# Side-chain changes in a nanobody against a PqqA binding protein

The target was the PqqA binding protein of Methylococcus capsulatus, or possibly one domain of it. The site combined nonpolar and acidic side chains on helices with neighbouring strands and loops.

Target sequence: MSLQPDTLLELSPLLRMQWEEAQQRYVILYPEGMIELNETAAAILELCDGQHNLTSIVDKLERKYDASGIEPDVREMLESALNNGWIREIIAY

Starting nanobody (VHH, 120 residues): QLQLVESGGGLVQAGGSLRLSCTASGFAFVMGWFRQGPGKEREFVASIDVLTGGTYYADSVKGRFTISRDNAKNTLYLQMNSLKSEDTAVYYCAAQRNFFPFSEGNADYWGKGTRVTVSS

Residues are numbered sequentially along each chain, without an antibody numbering scheme. All structures and outcomes here were computed rather than measured, so real binding may differ.

## Trial 1: lysine in place of Arg97

Lysine in place of the binder's Arg97 was predicted to boost binding. The arginine had formed a salt bridge with target Glu76, whereas the lysine paired with both Glu76 and Asp73. Binder Phe27 also gained a contact with target Ile70. The charge stayed positive, so the benefit may have come from how lysine's compact ammonium group sat between the acidic side chains. The change was carried forward.

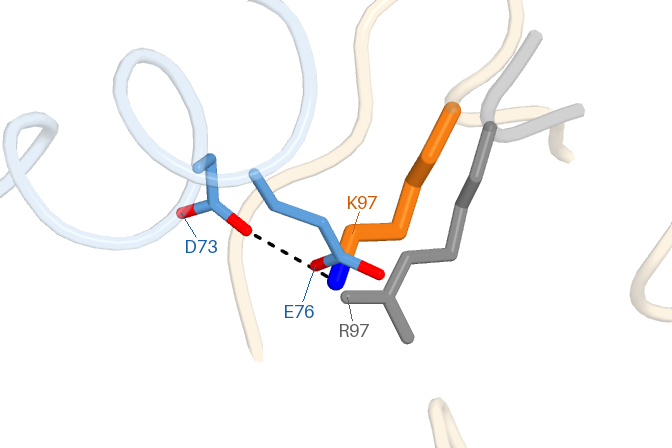
Lysine (orange) in place of Arg97 (gray), with target Asp73 and Glu76 in blue. Here and below, any dashes link polar atoms that lie close in one sampled model; only those that persist from model to model count as bonds in the text.

## Trial 2: isoleucine in place of Phe99

Predicted affinity increased with isoleucine in place of the binder's Phe99. The phenylalanine had lain against target Ala41, Met77, Ser80, Ala81 and Trp86. Isoleucine kept Ala41, Met77 and Trp86, gave up Ser80 and Ala81, and reached Leu37, while its backbone preserved the hydrogen bonds to target Asn38.

A smaller, branched side chain probably fitted this largely nonpolar pocket more comfortably. Although binder Asp49 lost its hydrogen bond to the backbone of target Thr40, Ile99 joined Lys97 in the running best.

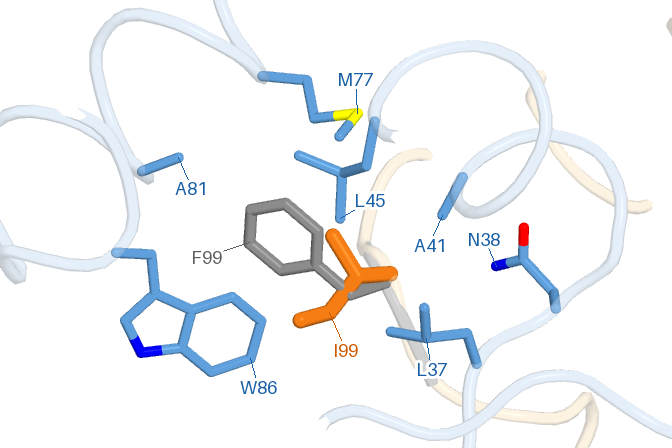
Isoleucine in place of Phe99, among target residues including Leu37, Asn38, Ala41, Met77 and Trp86.

## Trial 3: valine in place of Phe100

Valine in place of the binder's Phe100 left predicted binding about the same. The ring's contact with target Ile35 disappeared, but the backbone hydrogen bond to target Asn38 remained, and binder Asp49 regained its bond to the target's Thr40 backbone. The aromatic ring therefore seemed dispensable, at least when another nonpolar group replaced it. The running best kept Phe100.

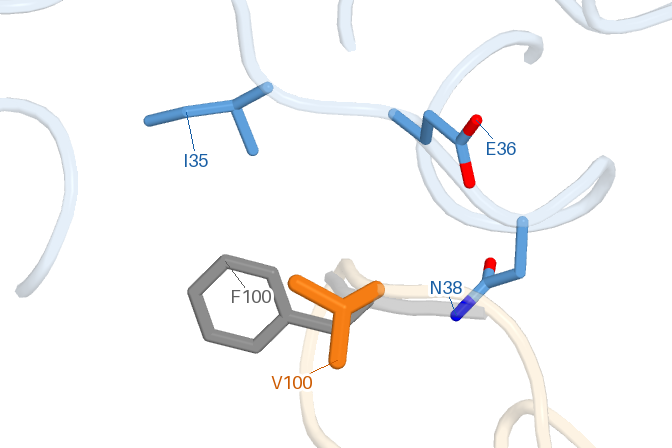
Valine in place of Phe100, beside target Ile35, Glu36 and Asn38.

## Trial 4: leucine in place of Asn98

The calculation disfavored leucine in place of the binder's Asn98. Both residues met the target only through a backbone hydrogen bond to Asn38. Elsewhere, binder Leu51 lost its backbone hydrogen bond to target Thr40, binder Asp49 gained one to the Thr40 backbone, and binder Tyr56 came against target Arg25.

The contacts at position 98 did not explain the result. Asparagine may have supported the shape of its own loop, and it was retained.

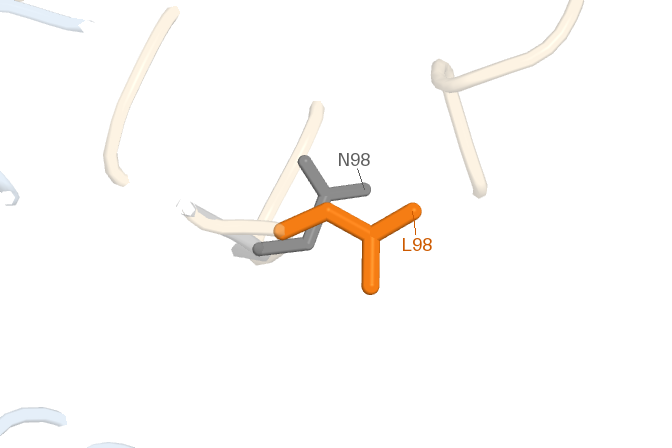
Leucine in place of Asn98, with no target residue near enough to be drawn.

## Trial 5: asparagine in place of Phe100

Asparagine in place of the binder's Phe100 probably decreased predicted affinity. As with valine, the contact with target Ile35 was lost, the backbone bond to target Asn38 survived, and binder Asp49 bonded to the target's Thr40 backbone. Since the contacts matched, any penalty may have reflected asparagine's polarity beside the nonpolar Ile35. The change was not kept.

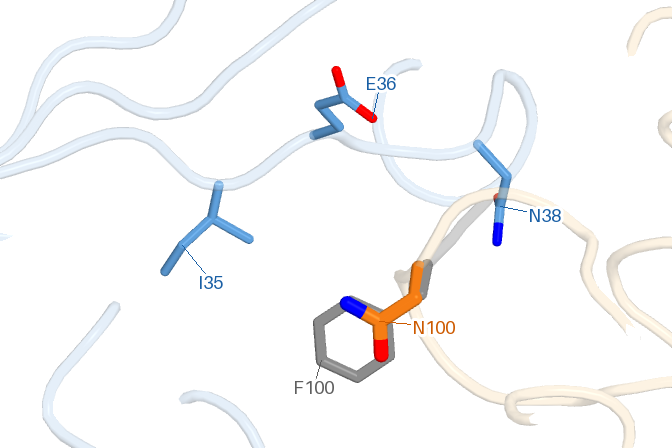
Asparagine in place of Phe100, with target Ile35, Glu36 and Asn38.

## Trial 6: phenylalanine in place of Leu51

Phenylalanine in place of the binder's Leu51 was expected to hurt binding. Leucine had rested against target Thr40, Leu61 and Tyr65, with a backbone hydrogen bond to Thr40. Phenylalanine kept all of these, reached target Ile44 and Ile70, and added a backbone bond to Tyr65. Binder Asp49 and Val50 gained contacts too, although binder Thr52 no longer lay against Tyr65.

The added contacts did not translate into a better prediction, perhaps because the ring crowded this helical surface and displaced its neighbours. Leu51 stayed.

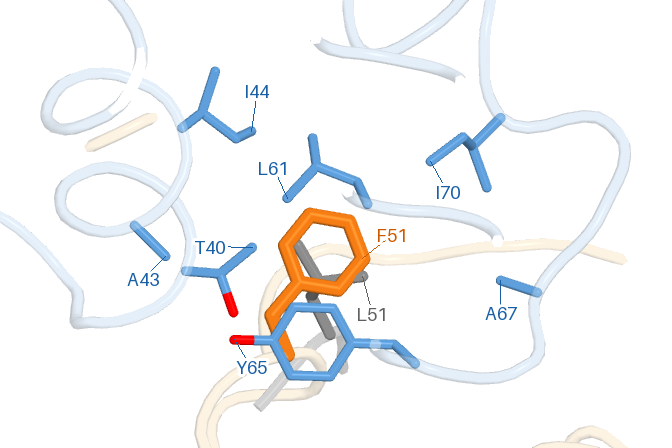
Phenylalanine in place of Leu51, among target residues including Thr40, Ile44, Leu61, Tyr65 and Ile70.

## Trial 7: arginine in place of Tyr56

Arginine in place of the binder's Tyr56 was favored by the calculation. Tyrosine had made a hydrogen bond to target Glu39. Arginine instead bonded to the backbone of target Gln24 and lay against Arg25, both strand residues.

This brought two positive charges close together. However, the flat guanidinium groups of arginines can stack, and the packing and new hydrogen bond plausibly outweighed the repulsion. The running best now carried Arg56, Lys97 and Ile99.

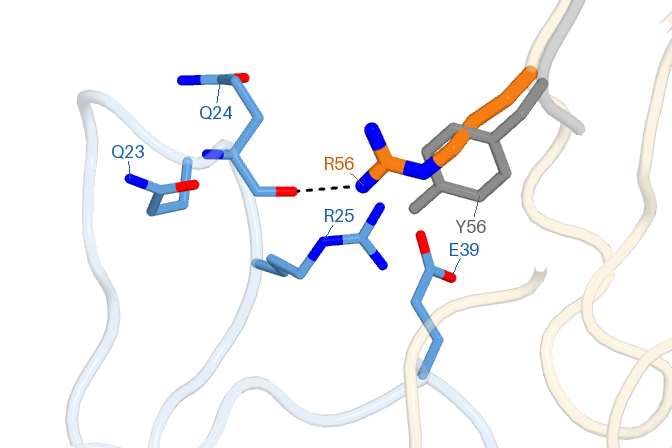
Arginine in place of Tyr56, with target Gln23, Gln24, Arg25 and Glu39.

## Trial 8: serine in place of Pro101

With serine in place of the binder's Pro101, predicted affinity decreased. Serine preserved proline's contacts with target Arg25 and Glu36 and added a backbone-to-backbone hydrogen bond with Glu36. The bond from binder Asp49 to the target's Thr40 backbone also returned.

Those gains did not account for the outcome. Proline restricts backbone motion, so a more flexible loop may have cost more than the new bonds repaid. Pro101 was kept.

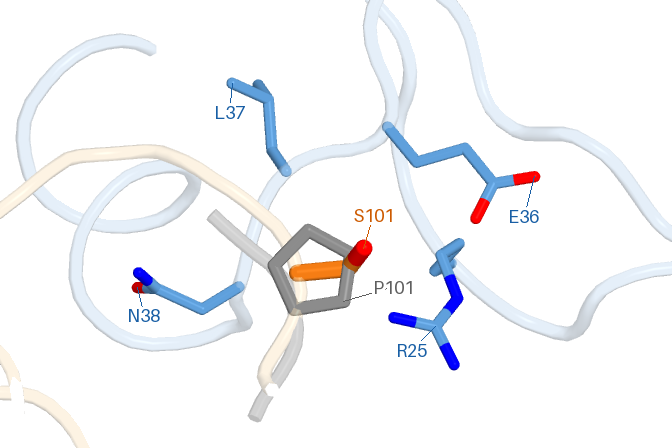
Serine in place of Pro101, near target Arg25, Glu36, Leu37 and Asn38.

## Trial 9: glutamine in place of Arg56

Glutamine in place of the binder's Arg56 was predicted to diminish binding. It removed the like-charge pairing with target Arg25, but it only grazed that residue and lost the hydrogen bond to the target's Gln24 backbone. New contacts from binder Asp49 to target Thr40 and from binder Pro101 to target Leu37 did not compensate. Glutamine was probably too short to engage the strand, and Arg56 remained.

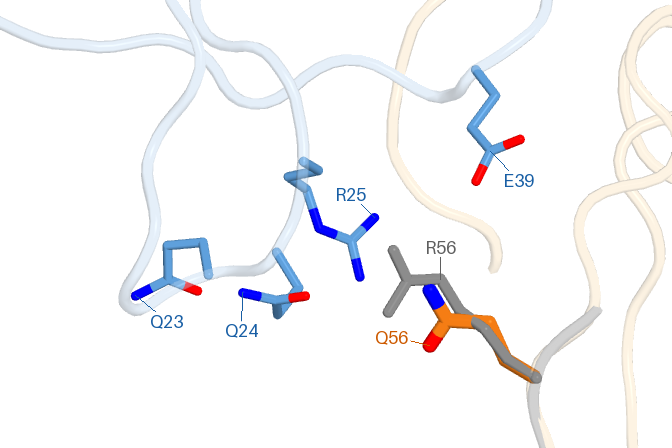
Glutamine in place of Arg56, with target Gln23, Gln24, Arg25 and Glu39.

## Trial 10: arginine in place of Phe100

Arginine in place of the binder's Phe100 was slightly disfavored by the calculation. The backbone still bonded to target Asn38, but the contact with target Ile35 was gone and no salt bridge formed with nearby Glu36. Together with the asparagine result, this suggested a mild cost for a polar group left without a partner here. The running best was unchanged.

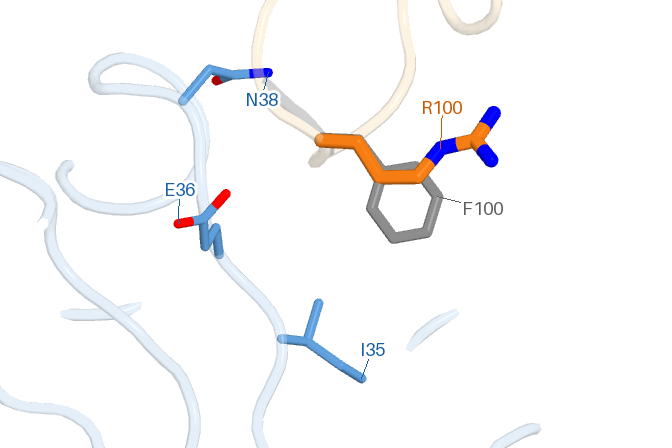
Arginine in place of Phe100, beside target Ile35, Glu36 and Asn38.

## Trial 11: asparagine in place of Thr52

Predicted affinity hardly moved with asparagine in place of the binder's Thr52. Asparagine maintained the hydrogen bond and packing with target Glu39 but lost threonine's contact with target Tyr65. Meanwhile, binder Asn71 bonded to the Tyr65 backbone, and binder Lys97 took over from Phe29 in lying against target Asp73. These exchanges apparently balanced out, and Thr52 was retained.

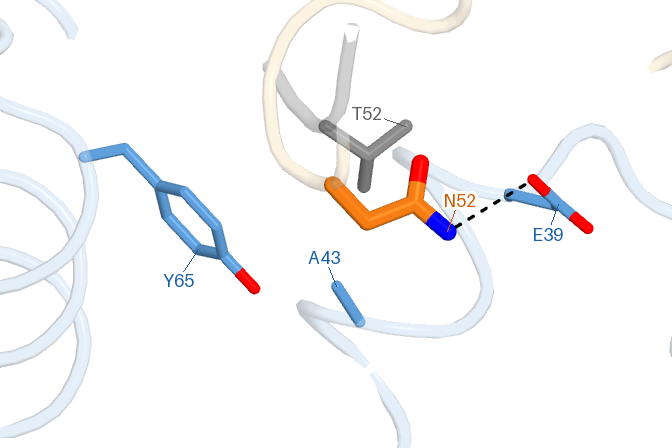
Asparagine in place of Thr52, with target Glu39, Ala43 and Tyr65.

## Trial 12: arginine in place of Pro101

Arginine in place of the binder's Pro101 was predicted to diminish binding greatly. Like serine, it kept the contact with target Glu36 and gained a backbone-to-backbone bond there, but it lost the contact with target Arg25. Binder Arg56 also lost its bond to the target's Gln24 backbone, and its charge no longer sat near Arg25.

Beyond loosening the loop, another long, positive side chain may have disrupted the arrangement around Arg25, which would explain the larger penalty. The change was discarded.

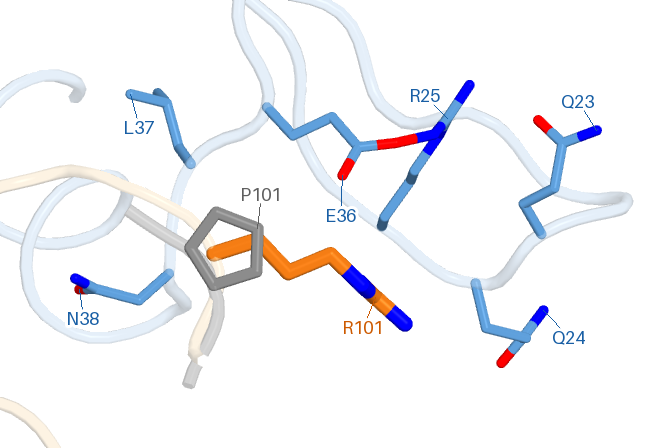
Arginine in place of Pro101, among target residues including Gln24, Arg25, Glu36 and Leu37.

## Trial 13: leucine in place of Phe100

The calculation was essentially indifferent to leucine in place of the binder's Phe100. Leucine lost the contact with target Ile35 and held the backbone bond to target Asn38, as the other replacements had. Its agreement with valine suggested that nonpolar character mattered more here than touching Ile35. Phe100 stayed in the running best.

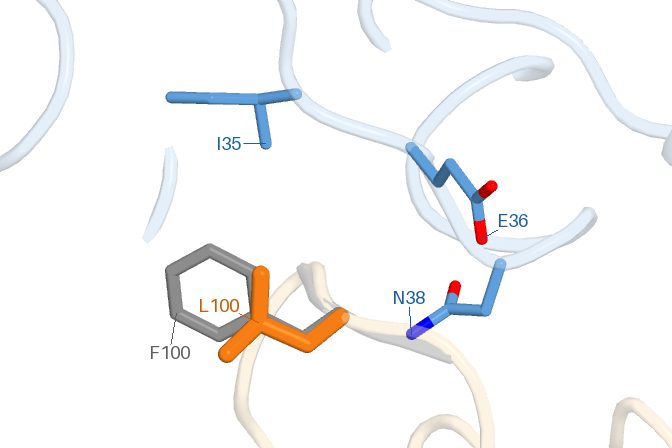
Leucine in place of Phe100, near target Ile35, Glu36 and Asn38.

## Trial 14: phenylalanine in place of Leu51, with Arg56 present

Phenylalanine in place of the binder's Leu51, now in a design carrying Arg56, was again expected to hurt binding. The ring once more added target Ile44 and Ile70 to leucine's contacts, but this time the position lost its backbone hydrogen bond to target Thr40. In both trials binder Thr52 lost its contact with target Tyr65, although a similar loss had been tolerated in trial 11. Excess bulk remained a plausible cause, and leucine was kept.

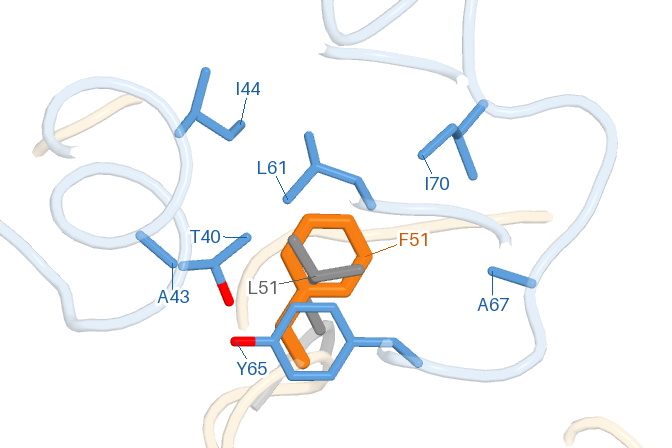
Phenylalanine in place of Leu51, with target residues including Thr40, Ile44, Leu61, Tyr65 and Ile70.

## Trial 15: aspartate in place of Arg56

Aspartate in place of the binder's Arg56 decreased predicted affinity. Although opposite in charge to target Arg25, it made no lasting contact with the target, and the interactions with Gln24 and Arg25 vanished. Binder Asp49 engaged target Thr40 more closely, but binder Phe29 and Leu51 lost their backbone bonds to it, and Phe29 left target Ile44. As with glutamine, insufficient reach seemed the likely problem, and the change was dropped.

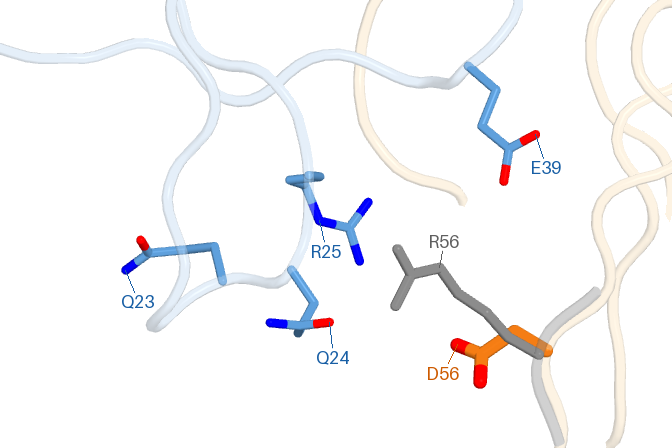
Aspartate in place of Arg56, with target Gln23, Gln24, Arg25 and Glu39.

## The final design

The best design overall had arginine in place of Tyr56, lysine in place of Arg97 and isoleucine in place of Phe99. The calculation favored it by a large margin over the start, and its interface was predicted with confidence.

Final sequence: QLQLVESGGGLVQAGGSLRLSCTASGFAFVMGWFRQGPGKEREFVASIDVLTGGTRYADSVKGRFTISRDNAKNTLYLQMNSLKSEDTAVYYCAAQKNIFPFSEGNADYWGKGTRVTVSS

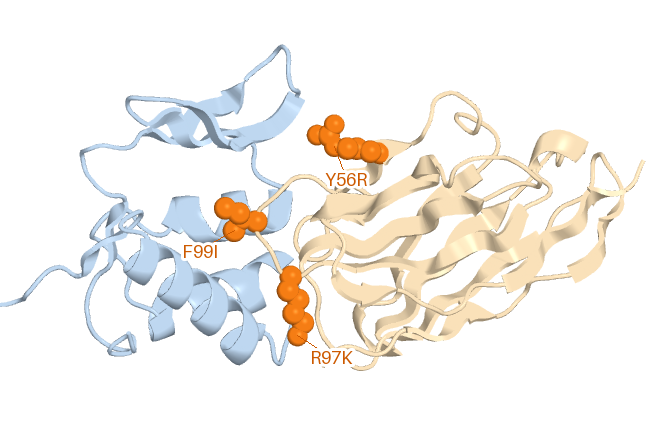
The whole final complex, with the target in pale blue, the binder in pale orange, and the changed side chains Arg56, Lys97 and Ile99 as orange spheres.

## What this target wants from a binder

The modelled interface centred on target Asn38, which was held by the backbone of binder residues 98 to 100. Around it, the predictions favored isoleucine over phenylalanine at binder position 99, in the target pocket of Leu37, Ala41, Met77 and Trp86. They preferred lysine at 97, whose salt bridge to target Asp73 persisted in the final design, and arginine at 56, apparently for its reach to the target's Gln24 backbone and Arg25. Binder Phe27 and Phe29 covered the helical surface near target Asp73, but were never varied.

The predictions also favored keeping the binder's Leu51, Asn98 and Pro101. Position 100 accepted phenylalanine, valine or leucine, while position 52 accepted threonine or asparagine, each bonding to target Glu39.

They argued against a bulky ring at 51, glutamine or aspartate at 56, leucine at 98, and serine or especially arginine at 101, with weaker evidence against polar residues at 100. Extra contacts alone were a poor guide: the hydrogen bond from binder Asp49 to the target's Thr40 backbone returned repeatedly in designs predicted to bind no better.